Client: The target is the bacterial molybdopterin synthase sulfur carrier subunit.

Target sequence: MASVWIPATMQHLTGGEAVVQAPGSTVRELVSRLDQTYPGLKAAIVQEDGRLKPGVAVAVDGYVTSLGLFQPIKEHSDVQFVPAIGGG

Starting minibinder: SEEEAYRVIARDFKEFFLEAVEKGKERGAVNQLADLAKALSDEAFDRVLKYIGEEFGGEADAEALRKAFREEGAEKLFEILLEKVKRAQ

Backbone model:
Amino acid sequence: MASVWIPATMQHLTGGEAVVQAPGSTVRELVSRLDQTYPGLKAAIVQEDGRLKPGVAVAVDGYVTSLGLFQPIKEHSDVQFVPAIGGG
Amino acid sequence: SEEEAYRVIARDFKEFFLEAVEKGKERGAVNQLADLAKALSDEAFDRVLKYIGEEFGGEADAEALRKAFREEGAEKLFEILLEKVKRAQ
């Protein structure tokens, strides 16, 4: 499972957990699985049209991805949802 | 590997596409095709299109998908893929 780092602004949705575990082969699948455990988390990350919300970026294994939700992830990847201040 | 990543992207796109069509959110699928093309190099996108063609059950379809996107954009690519889904039903 991937380790998912939840920004402080979203931790109210994970019951205060800063790091959670979730399965998935892409960021999109990961977010869908997270929302099953933590209702509301997908709505904080993803727009209705399936794109990342403005102001949200994703880093996988230390690198911010231009693929966004399509970004492939590995079984033990680190995934971070971060604010995309100024450009996102 | 790089090829495995492209296959994963193509499979994820197919799952998103089918859900989008089922829910009447076709604009989302078109937008995601455009986003993929923008986020990837031309060579990488061509490889992803190969695997998208394979996911939707096409031989040689990769070249048709590439041509459709280059000449007519993401909406034409979407129409081709939608037609394949309808034929499979």

Consultant: All structures and outcomes here are computed predictions about the binding interface, not measurements.

Client: With the starting binder as the reference, is its p.Gln32His variant affinity-enhancing, affinity-reducing or neutral?

Consultant: Neutral, as predicted. In the binder's second helix, Gln32 hydrogen-bonds to the backbone of target Gly50 and rests against target Phe70. Histidine keeps the packing but loses the bond, suggesting that this bond is dispensable. The reference stays.

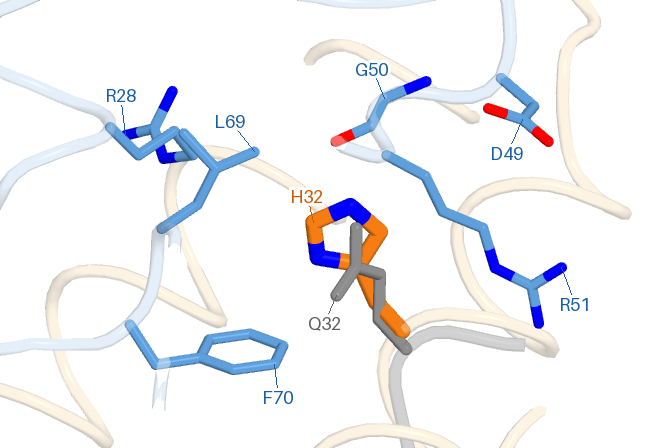
p.Gln32His near target Gly50 and Phe70, with the old side chain gray, the new one orange and target residues blue. Only one of the repeated predictions is pictured each time, with dashes for its possible hydrogen bonds; the text follows the consensus of the predictions, so the two can differ.

Client: Is complex formation favoured or disfavoured by p.Phe16Gln with p.Asp35Ala?

Consultant: Disfavoured in the model, with no reliable pose. In the reference, first-helix Phe16 lies against target Arg28 and Gly50, while second-helix Asp35 forms a salt bridge with target Arg51. Losing either the ring or the charge could be responsible.

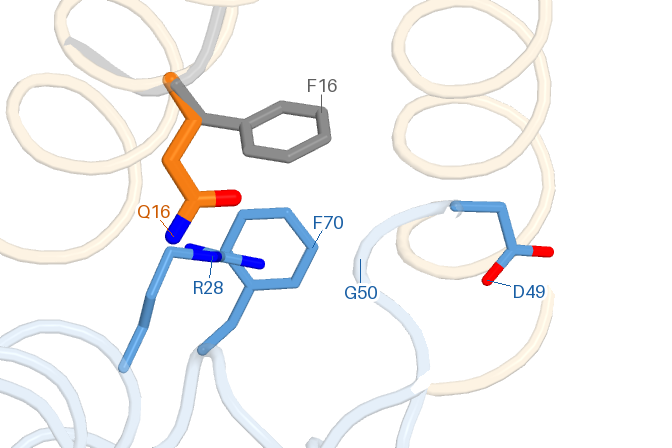
p.Phe16Gln, overlaid on the reference pose, near target Arg28 and Gly50.

Client: Would the p.Val48Phe candidate bind better or worse than the reference?

Consultant: Far better, by prediction, and it becomes the reference. Neither side chain at this third-helix position touches the target steadily. Elsewhere, binder Ile9 gains contact with target Leu67, and binder Asp12 and Phe16 with target Phe70, while the second helix loses some packing and Gln32's hydrogen bond. The larger ring may act indirectly, adjusting how the helices sit together.

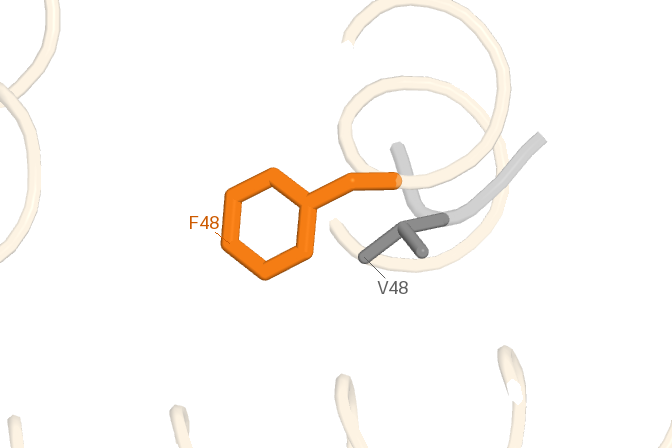
p.Val48Phe, with no target residue close enough to draw.

Client: Would p.Glu15Phe with p.Phe16Ala leave it binding any differently?

Consultant: Yes, much more weakly in the prediction. In the first helix, Phe15 gives up glutamate's salt bridge to target Arg28 and finds no steady partner. Ala16 still touches that arginine but no longer reaches target Gly50 or Phe70. New polar contacts elsewhere apparently cannot compensate.

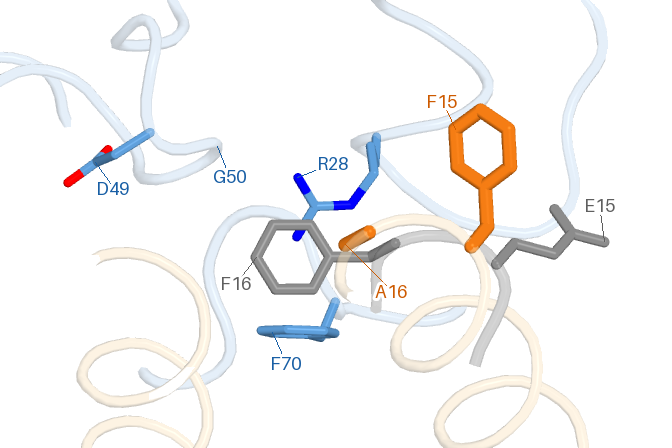
p.Glu15Phe and p.Phe16Ala near target Arg28, Gly50 and Phe70.

Client: Briefly: p.Val8Ala plus p.Glu63Asp, and binding?

Consultant: The pair impairs predicted binding. First-helix Val8 sits against target Ser25, whereas alanine only grazes target Thr26. Position 63, in the fourth helix, has no steady target contact either way. Lost valine packing is a plausible cause, though this candidate does not isolate it.

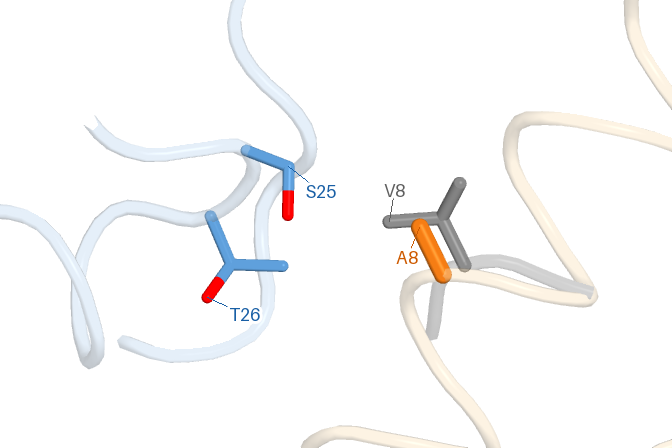
p.Val8Ala beside target Ser25 and Thr26.

Client: Relative to the reference, is p.Glu15Val with p.Lys25Thr tighter or looser?

Consultant: Neither; computed affinity about matches the reference, which stays. Val15 only brushes target Arg28, without the salt bridge. In a binder loop, Thr25 settles against target Asp49, where lysine skims target Glu48 and Asp49. Either the bridge matters little or the new packing offsets its loss.

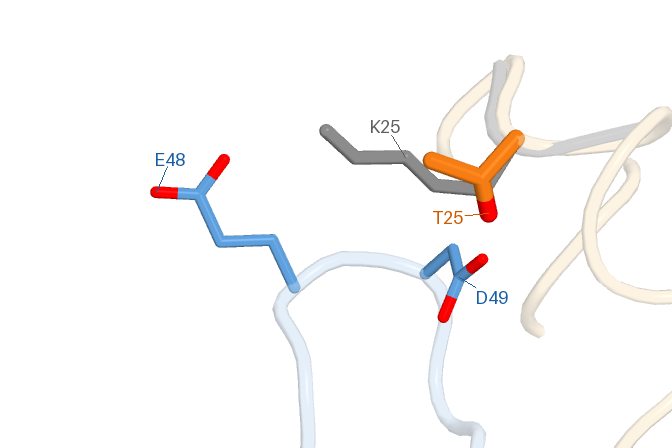
p.Lys25Thr beside target Glu48 and Asp49.

Client: How would you classify p.Val8Ala with p.Phe48Val?

Consultant: As strongly affinity-reducing in the model, with no dependable placement on the target. It trims the side chain next to target Ser25 and removes the third-helix ring. The drop exceeds that of the earlier Ala8 candidate, consistent with binder Phe48 supporting the interface.

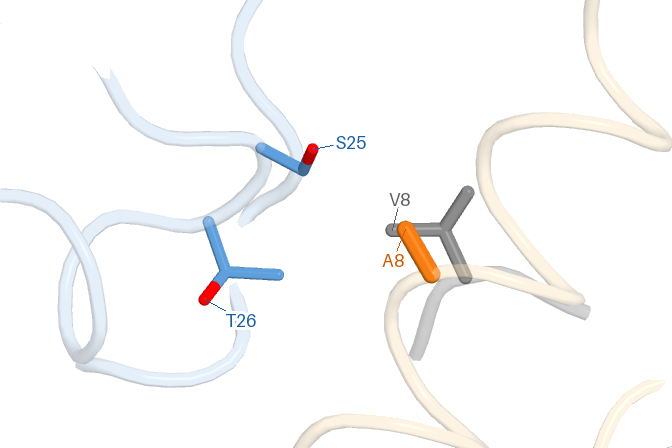
p.Val8Ala near target Ser25 and Thr26.

Client: Do p.Phe13Trp and p.Asp35Arg together favour or disfavour the complex?

Consultant: They are predicted to disfavour it heavily, leaving the pose uncertain. First-helix Phe13 meets target Phe70 in the reference, and tryptophan may be too bulky there. Arginine also puts a positive charge where binder Asp35 pairs with target Arg51, which could turn attraction into repulsion.

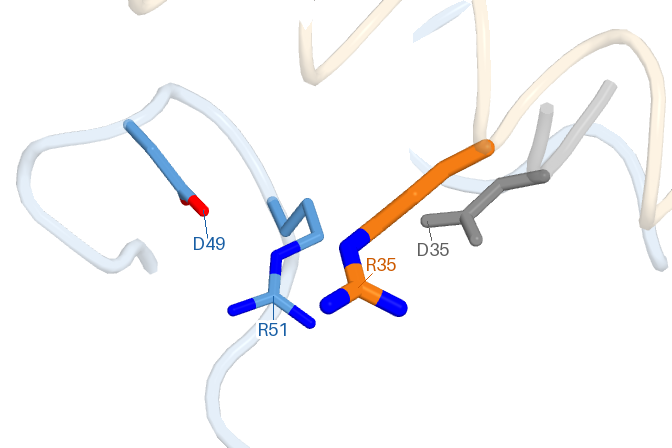
p.Asp35Arg near target Asp49 and Arg51.

Client: Would p.Phe13Pro with p.Asp35His bind better or worse?

Consultant: Far worse is the prediction, and no convincing complex emerges. Proline removes the ring facing target Phe70 and, lacking a backbone amide hydrogen, may disrupt the first helix. Histidine cannot offer target Arg51 a negative charge. Either could contribute.

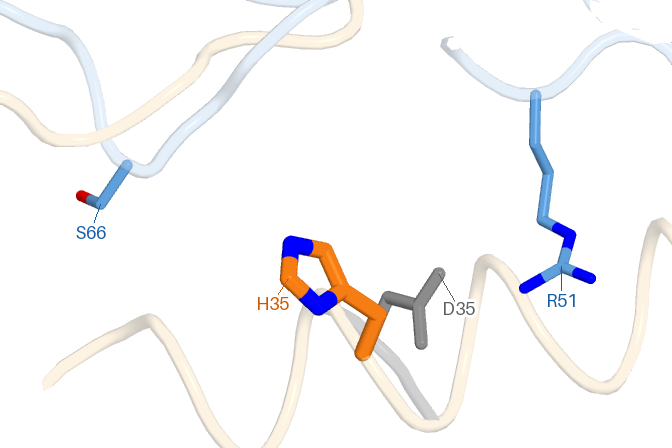
p.Asp35His, overlaid on the reference pose, near target Arg51 and Ser66.

Client: Would p.Ile9Leu with p.Asp35Gln change binding at all?

Consultant: Yes, it is expected to be much weaker, with no trustworthy pose. First-helix Ile9 fits against target Leu67 and Pro72, and leucine branches differently. Glutamine stays polar but cannot form the salt bridge to target Arg51. Losing binder Asp35 is a recurring suspect, though always alongside another substitution.

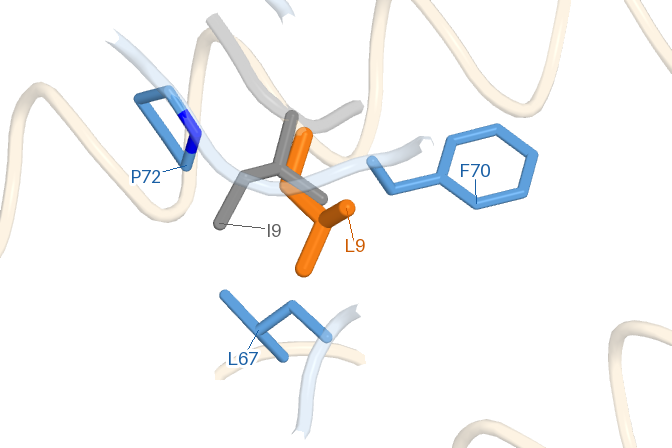
p.Ile9Leu among target Leu67, Phe70 and Pro72.

Client: In short, what do p.Val8Arg and p.Gln32Phe do to binding?

Consultant: They severely impair it in the model, and the binder finds no settled position. A long, charged arginine replaces the valine beside target Ser25, and a rigid ring replaces the glutamine against target Arg51 and Phe70. Crowding is possible, but there are no reliable new contacts to confirm it.

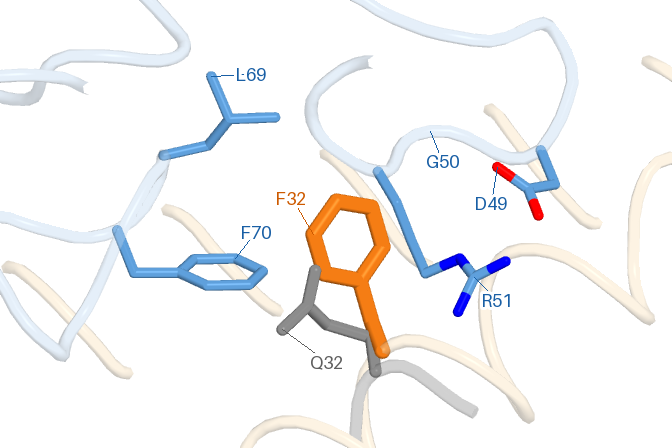
p.Gln32Phe near target Gly50, Arg51 and Phe70.

Client: Is the candidate with p.Ile9Tyr and p.Glu15Gln a tighter or looser binder?

Consultant: Far looser, by prediction, with its placement unresolved. Tyrosine may not fit where isoleucine meets target Leu67 and Pro72. Gln15 removes a charge paired with target Arg28, but so does the tolerated Val15 candidate, so suspicion leans toward the tyrosine.

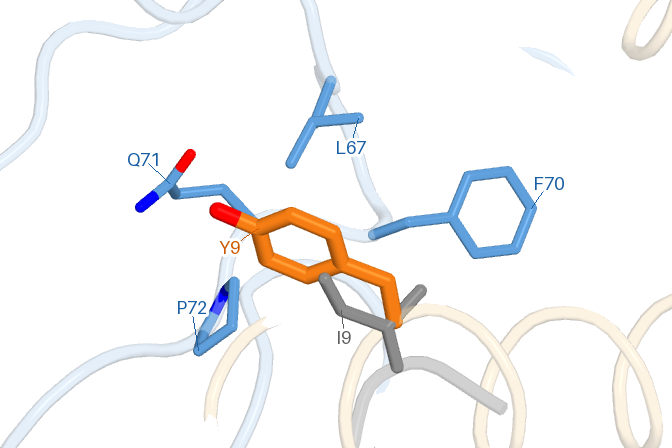
p.Ile9Tyr among target Leu67, Phe70 and Pro72.

Client: Is p.Lys25Leu with p.Leu36Pro affinity-enhancing, affinity-reducing or neutral?

Consultant: Sharply affinity-reducing, as computed, without a credible bound arrangement. Binder Lys25 makes only glancing contact in the reference, whereas Leu36 leans on target Leu67. Proline could both remove that hydrophobic contact and distort the second helix, making it the likelier cause.

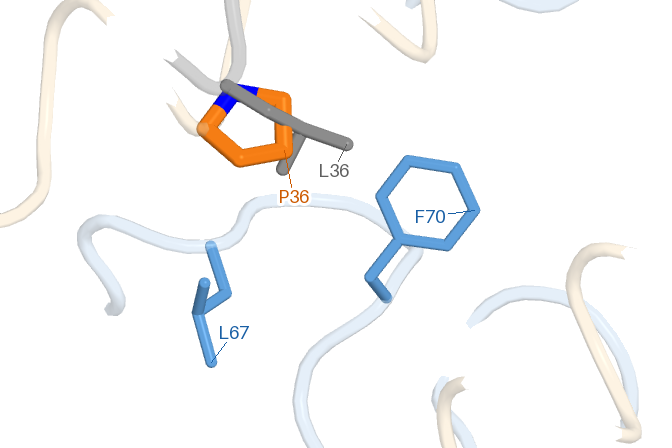
p.Leu36Pro beside target Leu67 and Phe70.

Client: Is complex formation favoured or disfavoured by p.Asp12Glu with p.Asn31Ser?

Consultant: Favoured in the prediction, and both enter the reference. First-helix Glu12 keeps aspartate's hydrogen bond to target Thr26 and salt bridge to target Arg28, though it sheds some other contacts. Second-helix Ser31 touches target Arg51, as asparagine does. Binder Phe16 gains contact with target Arg51, and binder Leu36 with target Phe70, while binder Val8 leaves target Ser25. The interface may settle more comfortably, but neither substitution can take sole credit.

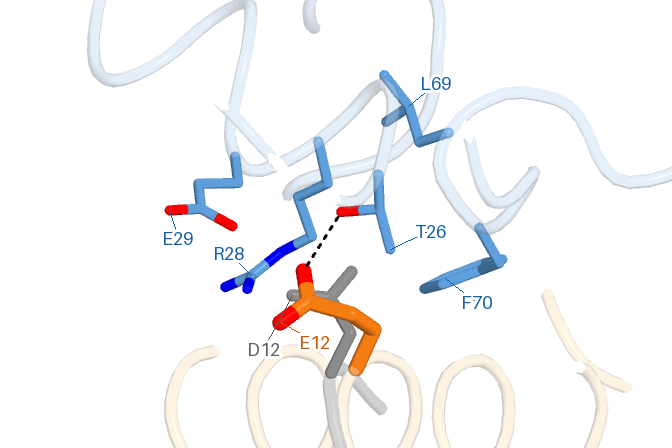
p.Asp12Glu near target Thr26, Arg28 and Phe70.

Client: Would p.Ile9Ala with p.Phe16Trp bind better or worse than that reference?

Consultant: Better, according to the model, and both are carried forward. Ala9 keeps target Leu67 and trades target Pro72 for Phe70. Trp16 loses target Arg51 but still covers target Arg28, Gly50 and Phe70. It also hydrogen-bonds to that glycine's backbone, which a phenylalanine ring, lacking an NH, cannot do. Binder Tyr6 now reaches target Leu67, and binder Glu12 rests against target Arg28 and Phe70. Shrinking one side chain while enlarging another may seat the helix better.

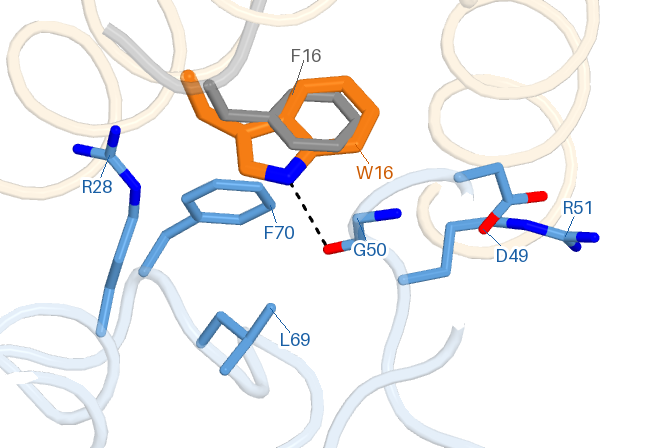
p.Phe16Trp near target Arg28, Gly50 and Phe70.

Client: Would p.Glu12Gln with p.Phe48Tyr make it bind any differently?

Consultant: Yes, far more weakly in the prediction, with no clear docking position. Glutamine resembles glutamate in shape but lacks the charge for target Arg28. Binder Phe48 only grazes target Leu67, and an added hydroxyl might disturb packing within the binder. Their effects cannot be separated here.

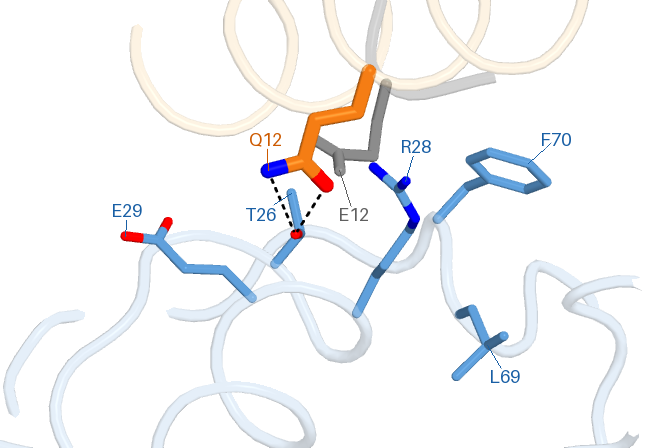
p.Glu12Gln near target Thr26, Arg28 and Phe70.

Client: Briefly: p.Ala5Leu plus p.Phe13Val, and binding?

Consultant: They impair modelled binding. First-helix Leu5 makes fuller contact with target Pro72 than alanine does, and Val13 still touches target Phe70, but binder Tyr6 loses target Leu67. Valine may be a poor stand-in for an aromatic ring, though the contacts do not settle the cause.

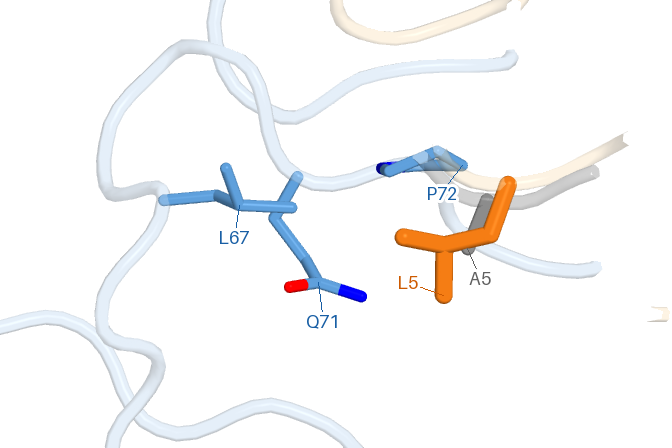
p.Ala5Leu near target Leu67, Gln71 and Pro72.

Client: Which design comes out best overall?

Consultant: The one carrying p.Ile9Ala, p.Asp12Glu, p.Phe16Trp, p.Asn31Ser and p.Val48Phe. It is predicted to bind far better than the start, with a confidently modelled interface.

Final sequence: SEEEAYRVAAREFKEWFLEAVEKGKERGAVSQLADLAKALSDEAFDRFLKYIGEEFGGEADAEALRKAFREEGAEKLFEILLEKVKRAQ

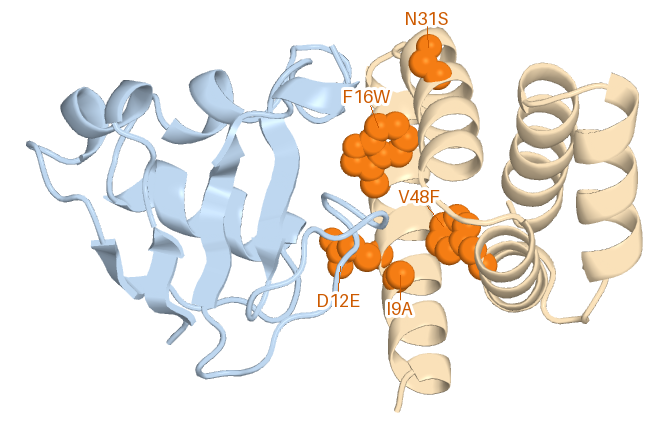
The whole final complex, with the target pale blue, the binder pale orange and side chains that differ from the start as orange spheres.

Client: What does this target want from a binder?

Consultant: The predictions favour hydrophobic cover for target Leu67 and Phe70, with acidic partners for the nearby arginines. Binder Tyr6, Ala9, Phe13, Trp16, Leu36 and Leu40 supply the cover. Binder Glu12 and Glu19 pair with target Arg28, and binder Asp35 with target Arg51.

Within the binder, they favour a large aromatic at 16 that can donate a hydrogen bond, together with a small residue at 9, and glutamate at 12 together with serine at 31. Phenylalanine at 48 is the one gain traced to a single substitution, despite hardly meeting the target. Positions 15 and 25 appear more forgiving.

They argue against removing the negative charge at 12 or 35, losing the rings at 13 or 16, placing tyrosine at 9, or putting proline in the contacting helices, although each of these warnings is inferred from paired substitutions.